Q: What is the target, and where is its site?

A: It is a lipocalin-like domain-containing protein from Phaeodactylibacter, possibly just one domain of it. The site combines acidic loops, a short helix and neighbouring strands. Every structure and every effect on binding here is computed, not measured.

Q: The binder is an antibody Fv, numbered sequentially along each chain.

Target: MTIGFDCKATAANISLLLLFVFASACEDSNSAASSMSGTDTVSEFLLHSNGLAITLLTDDAEDETYYFDSYTFNFSDSGTVSAANADRTVEGTYAVFRDDGRVELRMSFPNTANFAELNDDWYFISIDQGIIKFDDEGDRLWLERL

Starting design: VH: EVQLVESGGGLVQPGGSLRLSCAASGFTISKYRISWVRQAPGKGLEWVSVIDKDGDTNYADSVKGRFTISRHNSKNTLYLQMNSLRAEDTAVYYCARTFSSNGVWGQGTTVTVSS VL: DIVMTQSPSFLSASVGDRVTITCRASQGIKRRLAWYQQKPGKAPKLLIYAAVELQSGVPSRFSGSGSGTEFTLTISSLQPEDFATYYCQQLRPSSPYTFGQGTKLEIK

Predicted complex (target, then binder):
Amino acid sequence: MTIGFDCKATAANISLLLLFVFASACEDSNSAASSMSGTDTVSEFLLHSNGLAITLLTDDAEDETYYFDSYTFNFSDSGTVSAANADRTVEGTYAVFRDDGRVELRMSFPNTANFAELNDDWYFISIDQGIIKFDDEGDRLWLERL
Amino acid sequence: EVQLVESGGGLVQPGGSLRLSCAASGFTISKYRISWVRQAPGKGLEWVSVIDKDGDTNYADSVKGRFTISRHNSKNTLYLQMNSLRAEDTAVYYCARTFSSNGVWGQGTTVTVSS
Amino acid sequence: DIVMTQSPSFLSASVGDRVTITCRASQGIKRRLAWYQQKPGKAPKLLIYAAVELQSGVPSRFSGSGSGTEFTLTISSLQPEDFATYYCQQLRPSSPYTFGQGTKLEIK
């Protein structure tokens, strides 16, 4: 236990298409914090088995989070995302990619129940304790692991 | 510059009526939820009413049935019609974009309800 | 209705002190909470949105934390311009959108 492997960087246990991560408590902490690990980090975060909730969404500073208050979002490794509550499920697609040196989340939902508000390219900003944060020209999108 | 400016406050007798205005500039008022919030002298903030983007309205129980929030989109202006005024309605009244990550408040207009 | 209980109601502190103000919601509100500062004769000013997001132009000595029912505003090193009254407000989707009772912060 107290071997020289105190850091446990088990990042992409499910990164099906691109296994980029060199896991285990590496001594030399050769973390894959490169540009490529940025897209893998975002994708792995989104693939959370318990789903995610939107905890902040703004459009030109207006808080629109309440449109999605009851929904749980589930991202799949096949590029689909579903949003479900007690009454309905809305299916969409997503992609995580790099453009102009930035990692982006693109979502595409049908235009129903305000889901068009999510249809954008969202720039990855950070992950903070179960929250992944995105920005698009000052508009906020926060997804929080459940 | 994003601004909200209230007007229409004044002295009114109990049972009287008053209409407050809130002029918005630098943004389209109908794209935001806008609240009226009041503050009685020496007291805390009290949410009064909201109008949402679809024109739906909600009110605090203390003013329900007496106050009406509305907006005129072409004038970019919010209104609060206050009827059956009571002494406890005496306050500074603010309009505010409180559901906004860059929150905007007006400077307030004073309503005094006194015999 | 969601009752917001803010404490303390009154706080006396010195320049340079670390100050903590708490806000408790009677029901879970996730992160739907804002903190405001109000100086005498002035309109409230938004400090923190969504419980934790510091507003542009607000000094970094201000921070917010909490989720669910318990929320904290912290001023890490009090400055002369920070003496004011502070309010929390819950912003759940359903009205009413209630405020805490306020915390008046005075110079010791």
């Amino acid at each position: 236990m107290t071997i020289g492997f105190d850091c446990k960087a088990t990042a992409a246990n499910i990164s099906l298409l691109l296994l980029f991560v060199f896991a285990s408590a590496c001594e030399d902490s050769n973390s894959a914090a490169s540009s490529m690990s940025g897209t893998d980090t975002v994708s792995e975060f989104l693939l959370h088995s318990n789903g995610l909730a939107i905890t902040l969404l703004t459009d030109d500073a207006e808080d629109e989070t309440y449109y999605f208050d009851s929904y749980t979002f589930n991202f799949s490794d096949s590029g689909t995302v579903s949003a479900a509550n007690a009454d309905r499920t809305v299916e969409g697609t997503y992609a995580v990619f790099r453009d102009d040196g930035r990692v982006e989340l693109r979502m595409s939902f049908p235009n129903t129940a305000n889901f068009a508000e999510l249809n954008d390219d969202w720039y990855f900003i950070s992950i903070d304790q179960g929250i992944i944060k995105f920005d698009d020209e000052g508009d906020r999108l926060w997804l929080e692991r459940l | 510059e994003v601004q909200l400016v209230e007007s229409g406050g004044g002295l009114v007798q109990p049972g009287g009526s008053l209409r407050l205005s809130c002029a918005a500039s630098g943004f389209t008022i109908s794209k935001y939820r806008i609240s009226w919030v009041r503050q009685a002298p020496g007291k805390g903030l009290e949410w009064v009413s909201v109008i949402d983007k679809d024109g739906d309205t909600n009110y605090a129980d203390s003013v329900k049935g007496r106050f009406t929030i509305s907006r005129h989109n072409s004038k970019n202006t919010l209104y609060l019609q206050m009827n059956s005024l009571r002494a406890e309605d005496t306050a500074v009244y603010y309009c505010a974009r409180t559901f906004s990550s860059n929150g905007v408040w007006g400077q307030g207009t004073t309503v005094t309800v006194s015999s | 209705d969601i009752v917001m209980t803010q404490s303390p109601s009154f706080l006396s502190a010195s320049v340079g002190d670390r100050v903590t103000i708490t806000c408790r919601a009677s029901q879970g509100i996730k992160r739907r909470l804002a903190w405001y500062q109000q100086k005498p004769g002035k309109a409230p000013k938004l400090l923190i949105y969504a419980a934790v997001e510091l507003q542009s132009g607000v000094p970094s000595r201000f921070s917010g934390s909490g989720s669910g029912t318990e929320f904290t505003l912290t001023i890490s090193s009090l400055q002369p311009e920070d003496f004011a009254t502070y309010y929390c407000q819950q912003l759940r989707p359903s009205s009413p959108y209630t405020f805490g009772q306020g915390t008046k912060l005075e110079i010791k």

How do they meet?

A: The heavy chain follows the target from D60 to Y67. The light chain shares that stretch and also reaches target D69 and the strands around W142.

Q: What does heavy-chain Y32K + light-chain R31Y + light-chain R32K do, in CDR-H1 and CDR-L1?

A: Predicted affinity decreases sharply. Originally, heavy-chain Y32 hydrogen-bonds to the target's D60 backbone, while light-chain R31 and R32 form salt bridges with target E144 and D69. This candidate cannot be placed reliably, so no single mutation can be blamed. The start remains the working design.

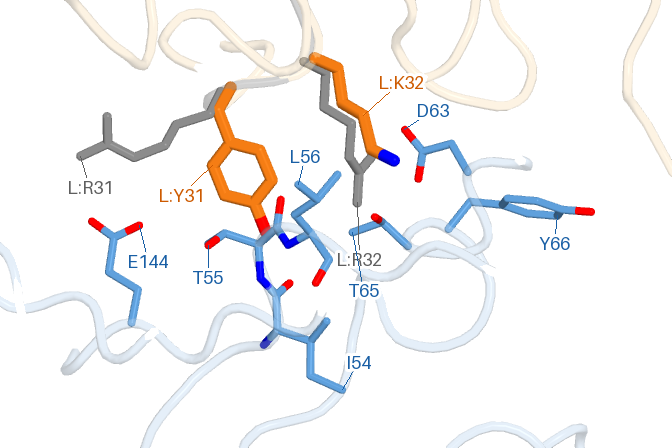
Light-chain R31Y + R32K overlaid on the earlier pose, with old side chains gray, new ones orange, and target residues including D63 and E144 blue. Here and below, any dashes link polar atoms that lie close in one sampled model; the text goes by what most predictions agree on, which may be fewer bonds.

Q: And heavy-chain N102D + light-chain K30R, in CDR-H3 and CDR-L1?

A: Predicted affinity increases, and both mutations enter the working design. Heavy-chain D102 still rests against target A61, and light-chain R30 keeps the hydrogen bond to the target's D69 backbone. Nearby, heavy-chain S100 gains packing against target A61 and a hydrogen bond to E62. That may explain the benefit, though neither mutation is isolated.

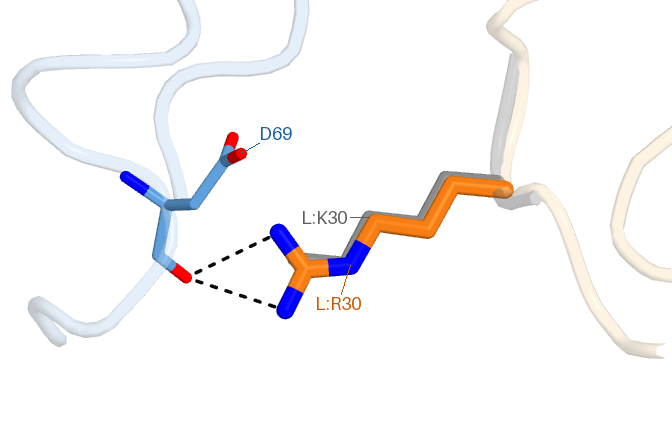
Light-chain K30R beside target D69.

Q: What about light-chain Y49K, in the framework?

A: There is a large decrease in predicted affinity. The tyrosine lies against target L56 and D63 and hydrogen-bonds to D63. Lysine yields no dependable pose, suggesting that a flexible positive side chain cannot replace the ring and hydroxyl, even beside an acid.

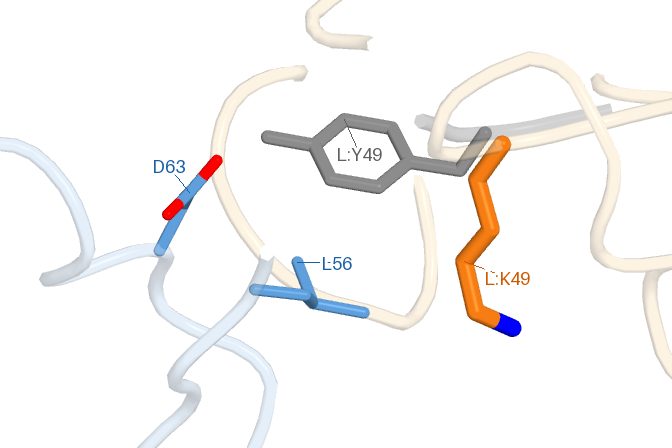
Light-chain Y49K overlaid on the earlier pose, with target L56 and D63.

Q: How does heavy-chain R33F + light-chain R30H fare?

A: Predicted affinity decreases greatly. Heavy-chain R33, in CDR-H1, pairs with target E62, hydrogen-bonds to the D63 backbone and touches Y66, while light-chain R30 bonds to the target's D69 backbone. Phenylalanine cannot form a salt bridge, a plausible cause, but the new arrangement is uncertain and histidine may contribute.

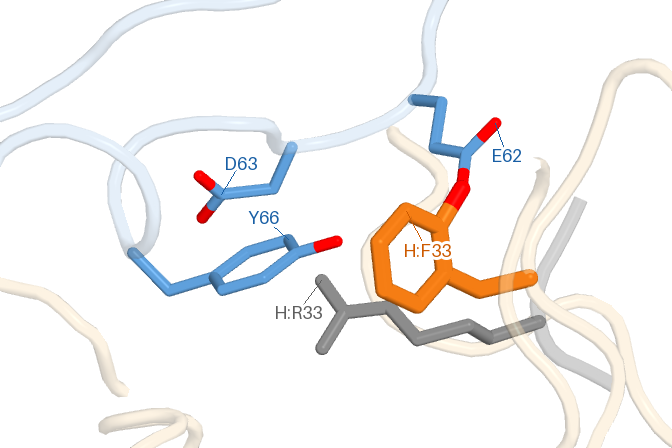
Heavy-chain R33F with target E62, D63 and Y66.

Q: What happens with light-chain Y49P?

A: Predicted affinity decreases steeply, and the modelled complex is unreliable. Proline has neither the tyrosine's reach toward target L56 nor its hydroxyl for D63, and it may also distort the framework backbone.

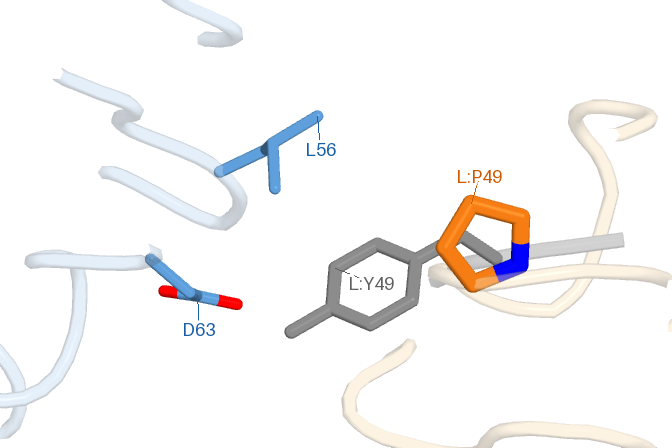
Light-chain Y49P with target L56 and D63.

Q: And heavy-chain F99V + light-chain Y49V + light-chain A50V?

A: Predicted affinity decreases. In CDR-H3, heavy-chain V99 loses the backbone hydrogen bond to target D63. Light-chain V49 no longer holds target L56 or D63, while V50, in CDR-L2, meets target L56 and W142 as alanine does. Light-chain R32 also moves its salt bridge from target D69 to D63. The interface appears to shift, and any of these mutations could contribute.

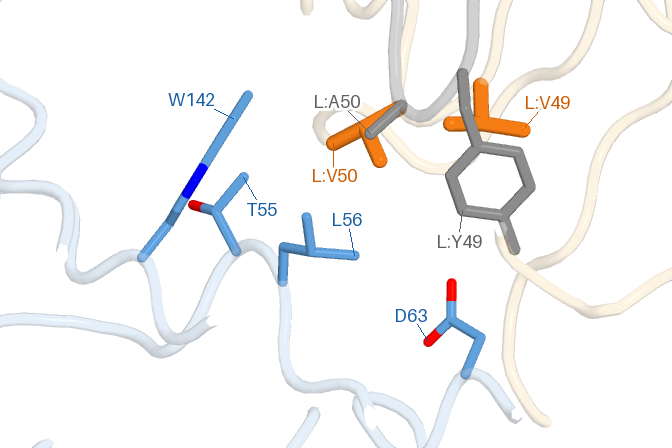
Light-chain Y49V + A50V with target T55, L56, D63 and W142.

Q: What comes of heavy-chain D102W + light-chain R32Y?

A: The result is a large decrease in predicted affinity. Beforehand, heavy-chain D102 touches target A61, and light-chain R32 touches target T65 and pairs with D69. Added bulk or the missing charge pair could be responsible, but without a trustworthy pose the two cannot be separated.

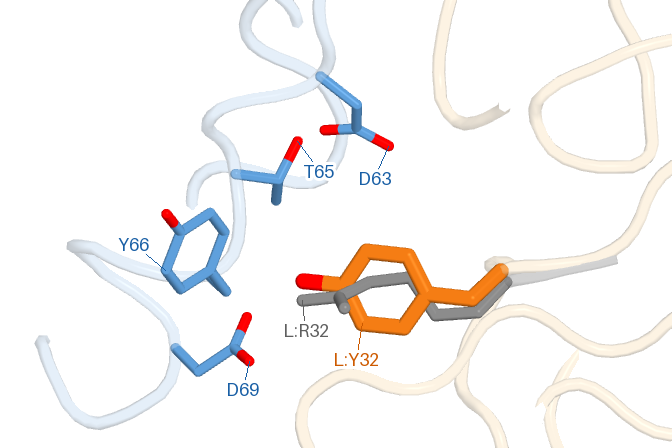
Light-chain R32Y overlaid on the earlier pose, with target D63, T65, Y66 and D69.

Q: How about heavy-chain F99K + heavy-chain S100I + light-chain P93H, in the CDR3 loops?

A: Predicted affinity decreases sharply, with no clear placement of the antibody. In the working design, heavy-chain F99 and S100 hydrogen-bond to target D63 and E62 respectively, and light-chain P93 leans on target Y66. Replacing a ring, a small polar residue and a rigid proline together may reshape both loops.

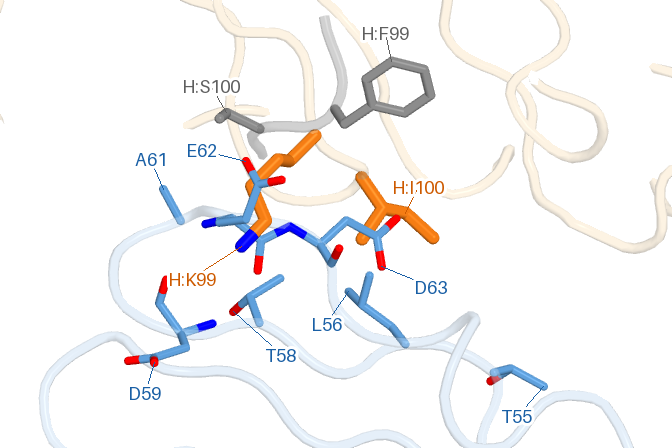
Heavy-chain F99K + S100I overlaid on the earlier pose, near target A61, E62 and D63.

Q: What does light-chain R31T do alone?

A: It decreases predicted affinity. Arginine lies against target I131 and forms a salt bridge with E144, whereas threonine only grazes T55. Reaching these strands probably benefits from a long, positively charged side chain.

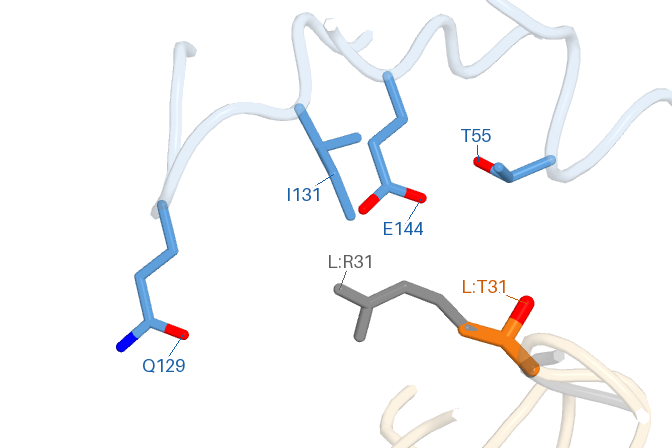
Light-chain R31T with target T55, Q129, I131 and E144.

Q: And light-chain A50I?

A: Predicted affinity decreases. Isoleucine keeps alanine's contacts with target L56 and W142, but light-chain R32 switches from target D69 to D63, and heavy-chain S100 loses its hydrogen bond to target E62. The same changes appear in the candidate with valine here, suggesting that extra bulk displaces neighbouring contacts.

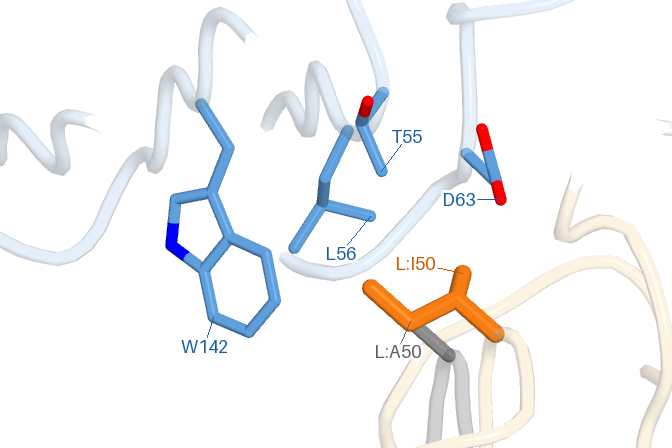
Light-chain A50I with target T55, L56, D63 and W142.

Q: What about light-chain V52I, also in CDR-L2?

A: Predicted affinity increases, and the working design takes on isoleucine. Both side chains sit against target W142, so the contacts alone do not explain the gain. The larger hydrophobic group may cover the tryptophan ring better.

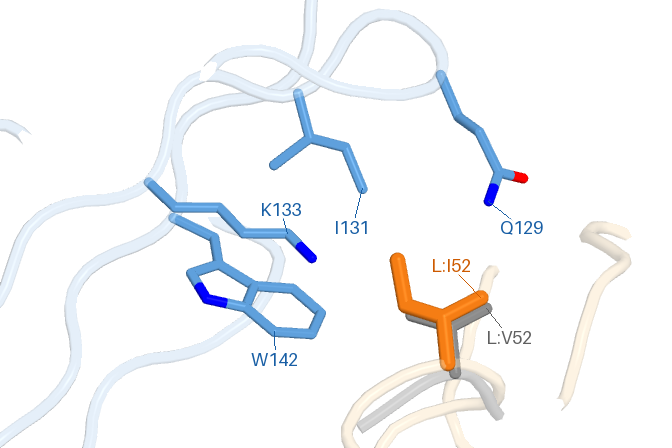
Light-chain V52I with target Q129, I131, K133 and W142.

Q: How does heavy-chain S101T fare, in CDR-H3?

A: Predicted affinity is about unchanged, so serine stays. Threonine preserves the backbone hydrogen bond with target A61 and bonds further to that backbone. Elsewhere, polar contacts with target R140 and K133 appear while some packing on D60, A61 and L56 disappears, perhaps an even trade.

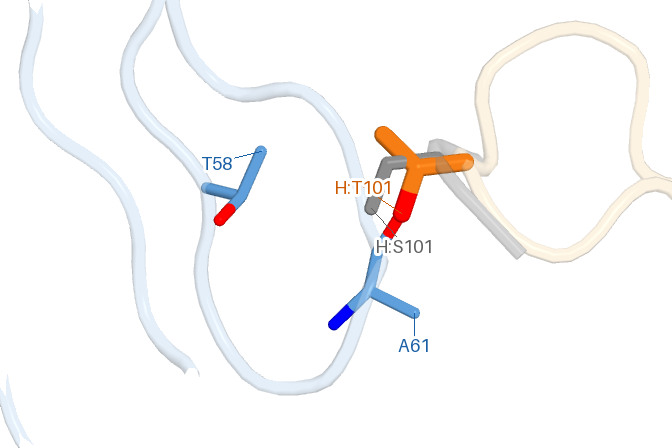
Heavy-chain S101T with target T58 and A61.

Q: And light-chain R32K by itself?

A: Predicted affinity holds roughly steady, and arginine is retained. Lysine still touches target T65, adds a hydrogen bond to it, and pairs with D63 instead of D69. This tolerance points toward the other mutations in the first candidate, although the background has since changed.

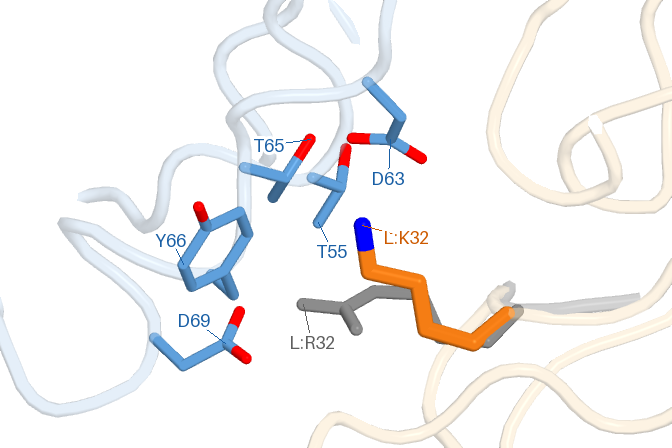
Light-chain R32K with target T55, D63, T65, Y66 and D69.

Q: What follows from heavy-chain Y32F + K53N + S101A?

A: A decrease in predicted affinity follows. Heavy-chain F32 still packs against target E62 but lacks the hydrogen bond to D60. In CDR-H2, the shorter, neutral N53 gives up lysine's salt bridge with target E64 and hydrogen bond to Y67. Heavy-chain A101 loses the backbone bond with target A61. Each position sheds polar contacts, so the cost may be shared.

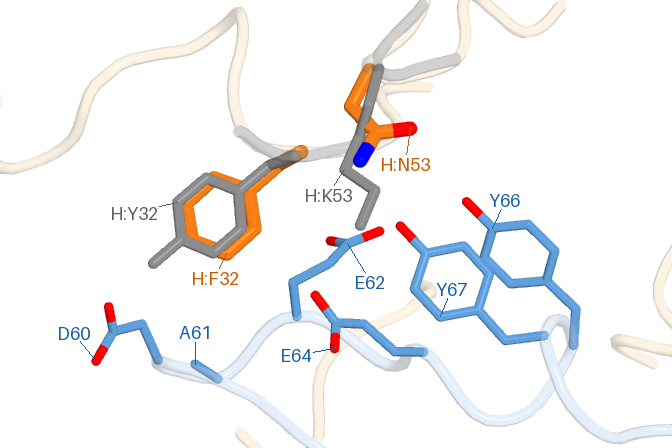
Heavy-chain Y32F + K53N with target D60, E62, E64 and Y67.

Q: What about heavy-chain S101D + light-chain R30Y + light-chain R31K?

A: Predicted affinity decreases greatly, and no convincing pose emerges. Beforehand, heavy-chain S101 bonds to target A61, light-chain R30 only brushes the target, and light-chain R31 pairs with target E144. Aspartate may be repelled by the acidic loop, or lysine may fall short of E144, but neither explanation is isolated.

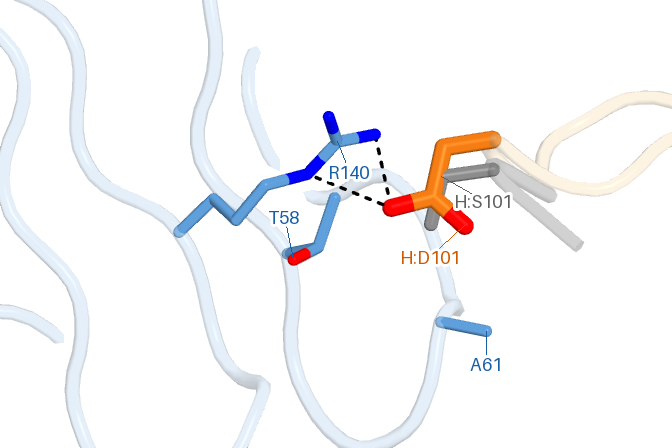
Heavy-chain S101D with target T58, A61 and R140.

Q: And light-chain R32Y + I52T + R92N?

A: Predicted affinity increases, and all three join the working design. Light-chain Y32 exchanges a salt bridge for packing across target T65, Y66 and D69, with hydrogen bonds to the Y66 backbone and D69. Light-chain T52 only skims target W142, and position 92, in CDR-L3, has no lasting contact before or after. Light-chain Y49 gains a hydrogen bond to target R140 but leaves L56.

The new tyrosine's broad fit is a plausible cause, though it is never tested alone. Its presence here also casts suspicion on heavy-chain D102W in the earlier pairing.

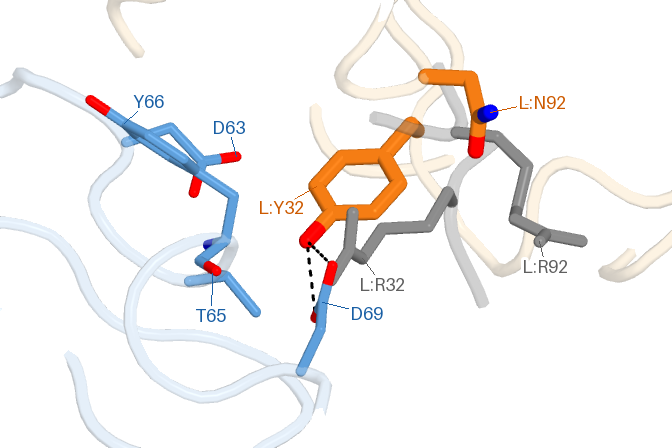
Light-chain R32Y + R92N with target D63, T65, Y66 and D69.

Q: What does heavy-chain R33L + light-chain P93L do?

A: Predicted affinity decreases sharply, leaving the pose uncertain. Both original residues touch target Y66, and leucine cannot reproduce the arginine's salt bridge to target E62. Losing the proline may also loosen CDR-L3.

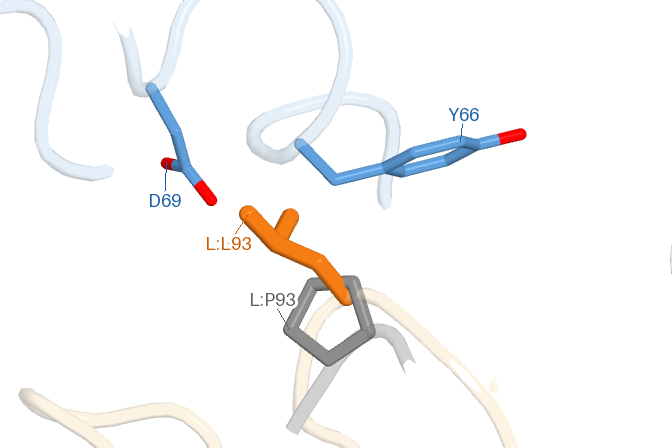
Light-chain P93L overlaid on the earlier pose, with target Y66 and D69.

Q: Which design comes out best overall?

A: It carries heavy-chain N102D and light-chain K30R + R32Y + V52T + R92N. Its predicted affinity is far above the start's, and its interface is modelled with confidence.

Final design: VH: EVQLVESGGGLVQPGGSLRLSCAASGFTISKYRISWVRQAPGKGLEWVSVIDKDGDTNYADSVKGRFTISRHNSKNTLYLQMNSLRAEDTAVYYCARTFSSDGVWGQGTTVTVSS VL: DIVMTQSPSFLSASVGDRVTITCRASQGIRRYLAWYQQKPGKAPKLLIYAATELQSGVPSRFSGSGSGTEFTLTISSLQPEDFATYYCQQLNPSSPYTFGQGTKLEIK

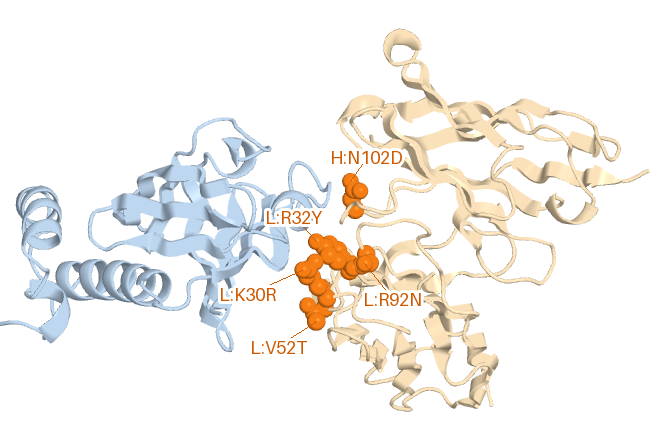
The whole final complex, with the target pale blue, the binder pale orange and side chains that differ from the start as orange spheres.

Q: What does this target want from a binder?

A: The predictions favor long, positive side chains facing its acids: heavy-chain R33 at target E62, heavy-chain K53 at E64, light-chain R30 at D69 and light-chain R31 at E144. Of these, only R31 is supported by a single mutation. They also favor a CDR-H3 that keeps its backbone bonds to target A61 and D63, with heavy-chain F99 followed by small polar residues.

Tyrosines suit places that offer both packing and hydrogen bonds: heavy-chain 32 by target D60, light-chain 32 along the helix, and light-chain 49 by D63 and R140. Around target W142, the predictions favor a small light-chain A50, with light-chain E53 paired to target R140. Isoleucine beats valine at light-chain 52, although the best combination carries threonine.

They disfavor replacing light-chain Y49, enlarging light-chain A50 or shortening light-chain R31. Every candidate altering heavy-chain R33 or light-chain P93 also loses much predicted affinity, though always alongside other mutations. Even on this acidic site, positive charge appears useful only where the side chain also fits.